Substitutions in a minibinder against a universal stress protein

The target is a universal stress protein from a Deltaproteobacteria bacterium: MHPYQTLLVPLDPCGCAELVLVRAIELAEALSARLVLLIVVNPPAGVHLGDPALGGTVRDGLRAEAESRLAELTALARPKVRQVDGVLRFGEVVPTVLAEAEAQGAGMIVMGTHGRTGLRRVLLGSVAESVIRQATVPVVVVHAPEGTADAPSRAWTQASAEADG

The starting design is an 87-residue minibinder: MDDDDEYLSLTFPVEEDGKRIYVQFIVDSDGNLEVYRFFEKLIRVPLNFKDKDGNIEFSDDQKKALKAYAKVPGAEDEMLSLLFLLK

This is the structural model for those sequences.
């Protein structure tokens, strides 16, 4: 039995999630592996903690958006792999990814990064580098091509409503 | 131009002399396998990915080099299959 029976796929809902998912599906097919798709929501510090009226309302909205995105990504993967599960967590991204990899018994982590254009050596975002340096399993990083949107999170939320025109 | 291409890297944590090190594999746009240790390039090896049936195949020397640089417990033979997906 090879050690790659479960692949953990942390996905940034505001990044190149579909690109990462395509590569994770290819790996899962080649390895006959289960996919676990993970979205980590990290609410802004100091705005939501300790205030049920404010923190609860913001957290519910973030949960609903993340659950919707996770459902979309899971549905894209479902017909292409033998098993896929979606997991939503709240917390700091790197510790949460590492803890979920251990909890799921993942043999490999597959994640994206936003490298800078024109640099040839291995360029890693801070999340991907931190995961690599702390993980006890192999990490595949999907390096997005030039012209792929960087993290358009604020613009994505408002520009998406505008661009539907 | 290489900037237009998506690519994958695969990084293994490897035990060496009681310390964890990281060995990274990339297939460049020319079809060469690059191997890095601590993000420092060690070797560059052409992939022989064609046989008489069009299947991907590594030479014996390439297999030895890959095993010497990426000693992942329980995954040595499957590492070669994973490198196929980096193409």
């Amino acid at each position: 039995m090879h050690p790659y029976q479960t692949l953990l796929v942390p996905l940034d809902p505001c990044g190149c999630a579909e690109l990462v998912l395509v590569r994770a599906i290819e790996l899962a097919e080649a390895l006959s592996a289960r996919l676990v798709l993970l979205i980590v929501v990290n609410p802004p510090a100091g705005v939501h903690l300790g205030d049920p009226a404010l923190g609860g309302t913001v957290r519910d909205g973030l949960r609903a958006e993340a659950e919707s995105r996770l459902a979309e990504l899971t549905a894209l993967a479902r017909p292409k792999v033998r098993q896929v599960d979606g997991v939503l967590r709240f917390g700091e991204v790197v510790p949460t990814v590492l803890a979920e990899a251990e909890a799921q018994g993942a043999g490999m982590i597959v994640m994206g990064t936003h490298g800078r254009t024109g640099l040839r050596r291995v360029l890693l975002g801070s999340v991907a580098e931190s995961v690599i340096r702390q993980a006890t399993v192999p990490v595949v990083v999907v390096h997005a091509p030039e012209g792929t949107a960087d993290a358009p999170s604020r613009a994505w939320t408002q520009a998406s409503a505008e661009a539907d025109g | 131009m290489d900037d237009d291409d998506e690519y994958l890297s695969l990084t293994f944590p490897v035990e060496e002399d009681g310390k964890r090190i990281y060995v990274q594999f990339i297939v460049d746009s020319d079809g060469n396998l690059e191997v890095y240790r601590f993000f420092e390039k060690l070797i560059r090896v052409p992939l022989n990915f064609k046989d008489k049936d069009g299947n991907i195949e590594f030479s014996d020397d390439q297999k030895k080099a890959l095993k010497a640089y990426a000693k992942v417990p329980g995954a040595e033979d499957e590492m070669l299959s994973l490198l196929f997906l980096l193409k």

The site centers on a hydrophobic target strand, V139 through V142, which ends at H143. Target helices contribute nonpolar L19, L27, A30, L31 and I132, along with charged R23 and R133. All structures here are predicted, and the binding outcomes are computed from them rather than measured.

The binder's first strand pairs with the target strand through backbone hydrogen bonds from Y7, S9 and T11 to target H143, V141 and V139, respectively. Between these, binder L8 and L10 rest against target valines, while the binder's second helix lies near target Y4, L27 and L31. Each mutant is made from, and compared with, the best design so far, called the incumbent.

Mutant 1. E6F replaces a binder loop glutamate that forms a salt bridge with target R23 and touches target L19, V142 and P145. T11K replaces a paired strand residue lying against target I132. Predicted binding is weaker. In a different pose, F6 only grazes target V141, and K11 hydrogen bonds to the backbone of target R133 and A135 instead of V139. Losing the salt bridge or the strand bond could each be responsible.

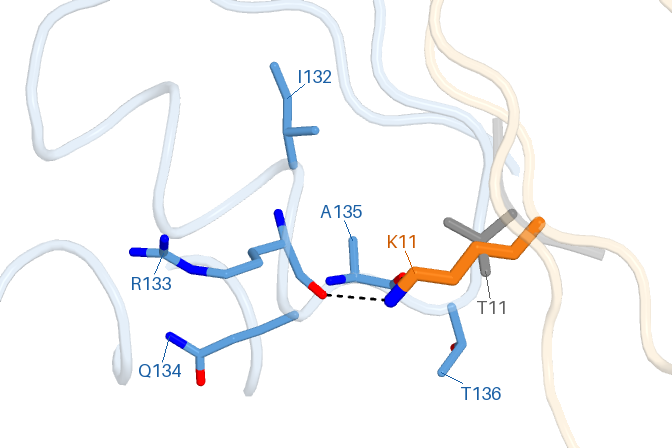
T11K near target I132, R133 and A135, with the old binder laid onto the new pose, the old side chain gray, the new one orange and target residues blue. Throughout, dashed lines are the polar contacts of just the one model drawn; the text counts only contacts that most of the models share.

Mutant 2. L8E changes a first-strand leucine nestled against target R23 and V142, and Q24T shortens a second-strand residue touching target V122. The calculation strongly disfavors the pair and yields no reliable pose. A charge may be costly in the leucine's nonpolar setting, even near an arginine, though Q24T could contribute.

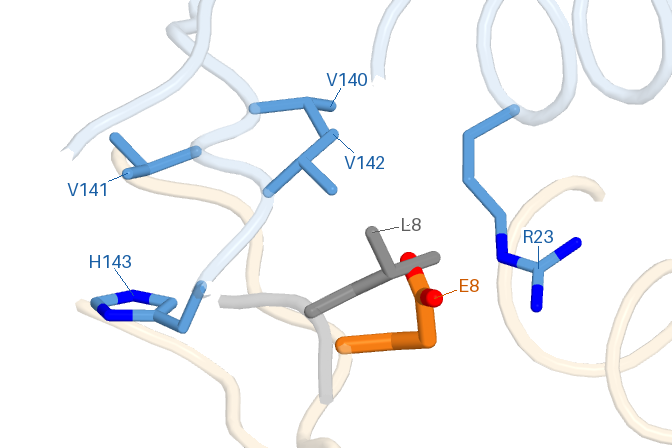
L8E laid onto the earlier pose, near target R23 and V142.

Mutant 3. E6F again removes the partner of target R23, now alongside L82F, which enlarges a helix residue contacting target Y4, L31 and M108. This mutant comes out behind in the prediction. Its placement is uncertain, so lost charge pairing and crowding by the added rings remain only possible explanations.

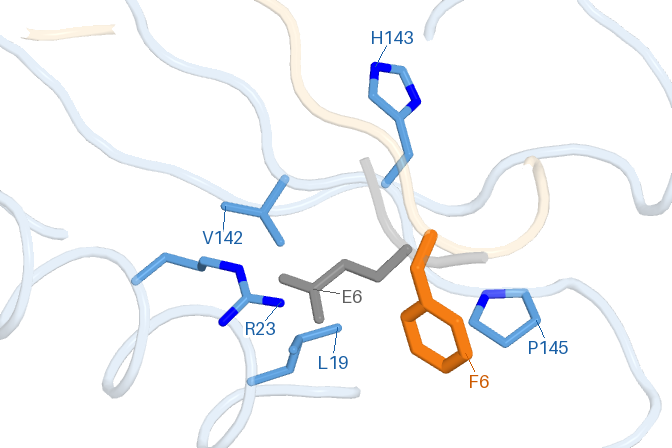
E6F with target L19, R23, V142 and P145.

Mutant 4. D5E lengthens a loop residue that brushes target P145. Y22F removes the hydroxyl from a second-strand tyrosine that leans on target I132 and R133 and hydrogen bonds to the latter's backbone. Predicted binding is stronger, and this becomes the incumbent. F22 keeps both ring contacts without the hydrogen bond, while E5 only skims target H143 and P145. The hydroxyl appears dispensable, but the contacts do not explain the gain.

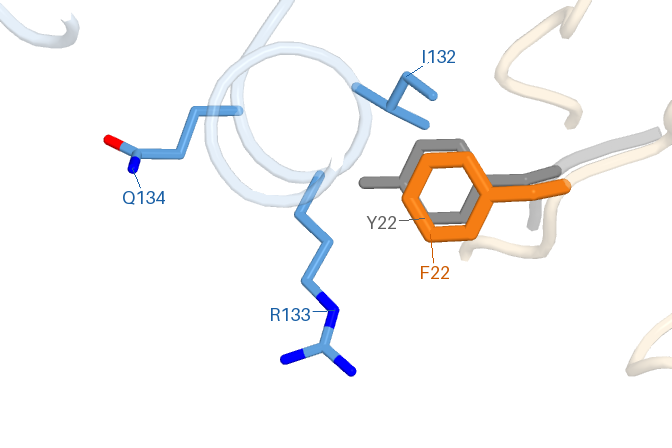
Y22F beside target I132, R133 and Q134.

Mutant 5. L8E, at the leucine against target R23 and V142, is combined with R20Y, at a second-strand arginine that hydrogen bonds to the backbone of target A135. Predicted binding is far weaker, and no dependable pose emerges. Two large setbacks now share L8E, suggesting that this position needs a hydrophobic side chain, although neither isolates it.

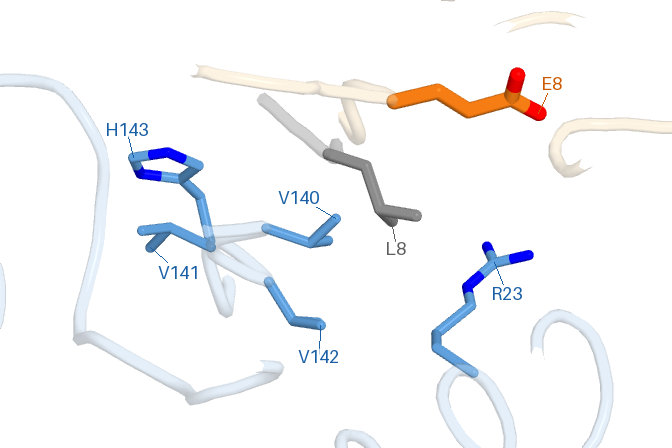
L8E overlaid on the earlier pose, with target R23 and V140 through H143.

Mutant 6. Y7E replaces the tyrosine that lies against and hydrogen bonds to target H143, and E78P replaces a second-helix residue touching target H2. The pair is predicted to weaken binding. E7 keeps the backbone pairing and gains a salt bridge to target R121, but loses the other H143 contacts. P78 hardly reaches target L31, and binder L85 leaves target A30. The missing ring or a proline-strained helix may outweigh the new bridge.

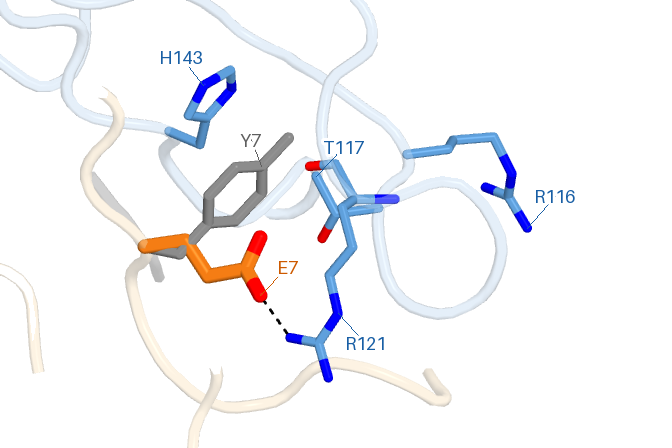
Y7E among target R116, R121 and H143.

Mutant 7. Y7V and F12I exchange two first-strand aromatics, which contact target H143 and P138 respectively, for branched aliphatic residues. The mutant is disfavored by the calculation. I12 still meets target P138, but V7 retains only the backbone bond to target H143. Both new residues generally suit strands, so lost aromatic surface is a plausible cause.

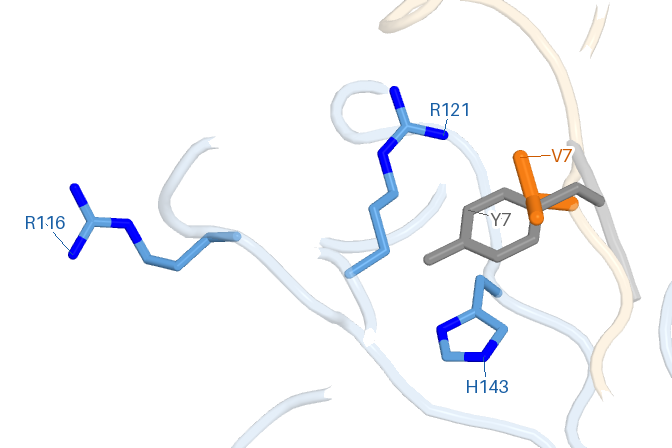
Y7V near target R116, R121 and H143.

Mutant 8. E6I removes the glutamate bridging to target R23, while S9D puts a charge on a position that hydrogen bonds to target V141 and H143. Predicted binding is weaker. The pose shifts, and although D9 keeps its bonds, both new residues now touch target H143 while binder Y7 loses its hold there. The new contacts seem poor compensation for that loss and the missing salt bridge.

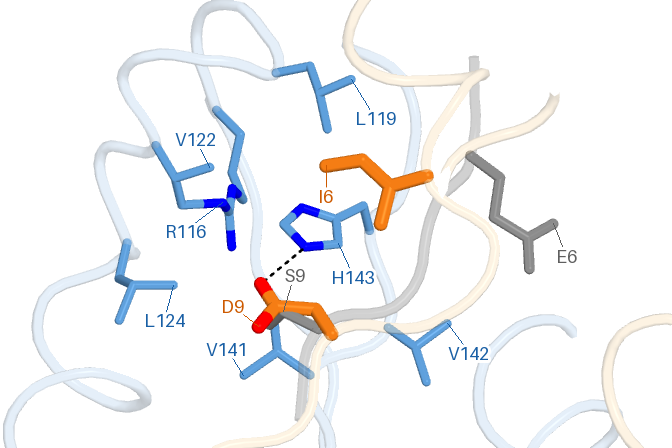
S9D and E6I with target L124, V141, V142 and H143.

Mutant 9. D2R reverses the charge of a loop residue with no lasting target contact, and E78A trims the side chain touching target H2. Predicted binding is essentially unchanged, so the incumbent stays. In a shifted pose, A78 meets target Y4 and binder D77 takes over at target H2, while contacts with target A30 and L31 are lost. Gains and losses may cancel.

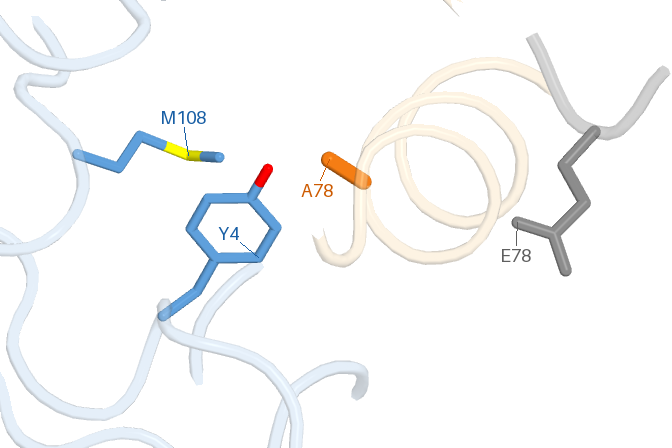
E78A near target Y4 and M108, with the old binder laid onto the new pose.

Mutant 10. Y7P and F12N replace the aromatics against target H143 and P138. This mutant comes out far behind in the prediction, with no trustworthy pose. Proline lacks the amide hydrogen used in strand pairing, and asparagine offers little nonpolar surface, so both ends of the binder strand may suffer.

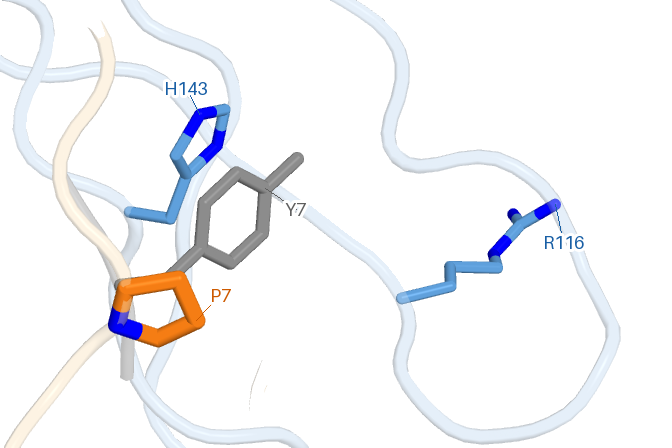
Y7P beside target R116 and H143.

Mutant 11. E78R and L85F alter second-helix residues that touch target H2 and A30, respectively. Together they are predicted to weaken binding. F85 reaches target R23, E26 and L27, but R78 makes only glancing contacts and binder L82 loses target L31. The larger side chains may seat the helix less well.

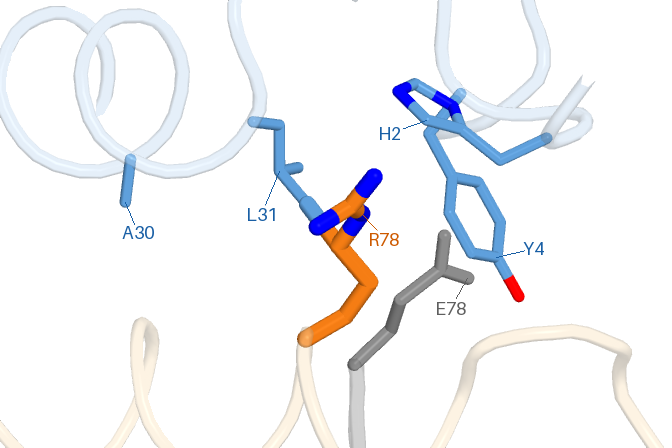
E78R near target H2, Y4, A30 and L31, with the old binder laid onto the new pose.

Mutant 12. E6L and S9M put hydrophobic residues in place of the polar partners of target R23 and H143. The calculation disfavors them. M9 contacts target L124 and V141 and stays paired, but L6 only brushes target H143, and binder L10 loses target V140. Every mutant lacking E6 has fallen behind, which suggests that its salt bridge matters, though a second substitution is always present.

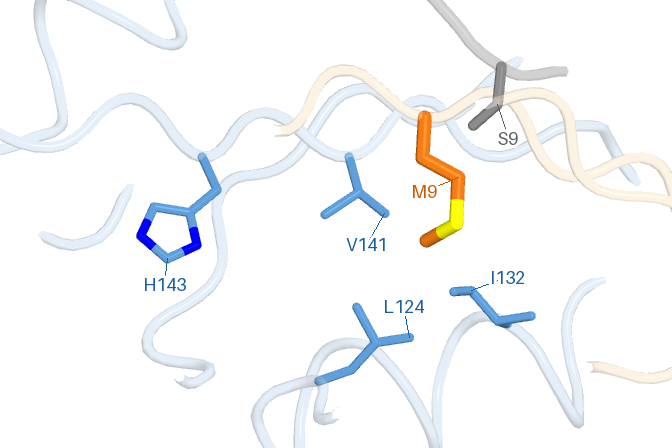
S9M among target L124, I132, V141 and H143.

Mutant 13. L42E in a loop and Y69F in the first helix change two residues without persistent target contacts. Predicted binding is much stronger, making this the incumbent. The pose shifts, F69 settles against target V140, and binder F38 meets target I132 as F22 leaves it. Binder F39, E40 and E42 all form backbone-mediated hydrogen bonds with target R133. Removing a hydroxyl may let the ring enter a nonpolar patch, while glutamate may draw the loop toward the arginine, but their contributions cannot be separated.

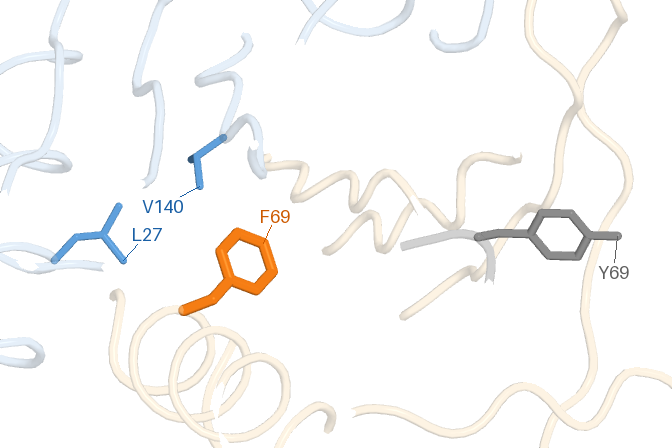
Y69F near target L27 and V140, with the old binder laid onto the new pose.

Mutant 14. L10I reshapes the strand residue on target V140, and E40P changes a loop residue with a backbone hydrogen bond to target R133. The mutant comes out ahead in the prediction and becomes the incumbent. I10 touches target P138 as well as V140, and P40 keeps the hydrogen bond. Isoleucine's preference for strands and proline's stiffening of the loop could each help.

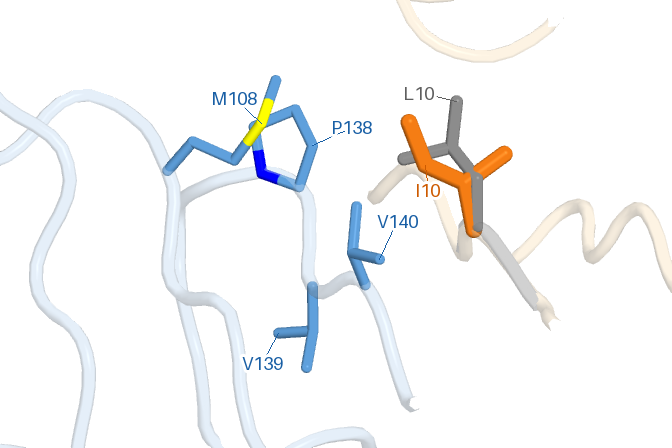
L10I with target M108, P138, V139 and V140.

Mutant 15. M1F and D2N change the binder's first two residues, neither of which steadily engages the target. Predicted binding is about the same, and neither substitution is kept. F1 just grazes target R120 and N2 finds no regular partner, consistent with a terminus that contributes little.

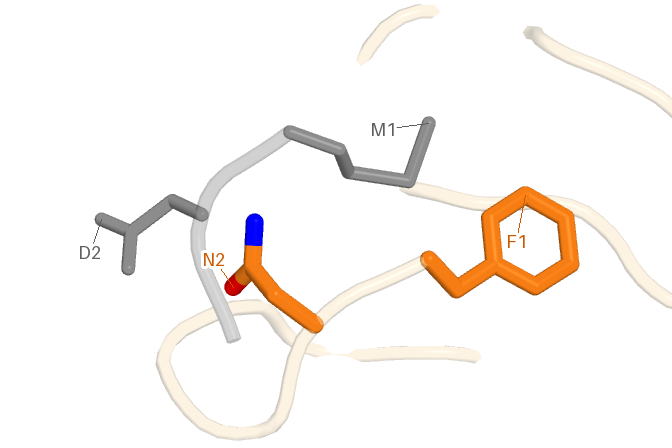
M1F and D2N, with the old binder laid onto the new pose and no target residue near enough to draw.

The best design carries D5E, L10I, Y22F, E40P, L42E and Y69F. Its interface is confidently modelled, and its predicted binding is far stronger than that of the starting design.

Its sequence is: MDDDEEYLSITFPVEEDGKRIFVQFIVDSDGNLEVYRFFPKEIRVPLNFKDKDGNIEFSDDQKKALKAFAKVPGAEDEMLSLLFLLK

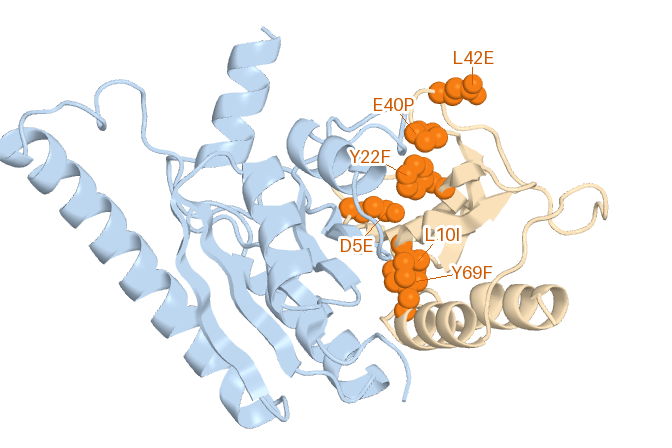
The final complex, with the target pale blue, the binder pale orange and side chains that differ from the start as orange spheres.

Against this target, the predictions favor a binder strand that pairs with target V139, V141 and H143 through binder positions 11, 9 and 7. Hydrophobic side chains at binder positions 8, 10 and 12 cover target V142, V140 and P138. At the strand's start, the favored designs keep a glutamate at 6 for target R23 and a tyrosine at 7 for target H143, followed by a small serine at 9.

Around that strand, the predictions favor phenylalanine at binder position 69 against target V140, and aromatic rings at 22 and 38 beside target R133. The binder loop from 39 to 42 offers that arginine backbone hydrogen bonds and accommodates proline at 40.

The calculation disfavors mutants with a hydrophobic residue at binder position 6, a charge at 8, 9 or 11, loss of the ring at 7, proline in the paired strand or second helix, or phenylalanine at 82 or 85. Since substitutions always come in pairs, each of these single-position preferences is an inference.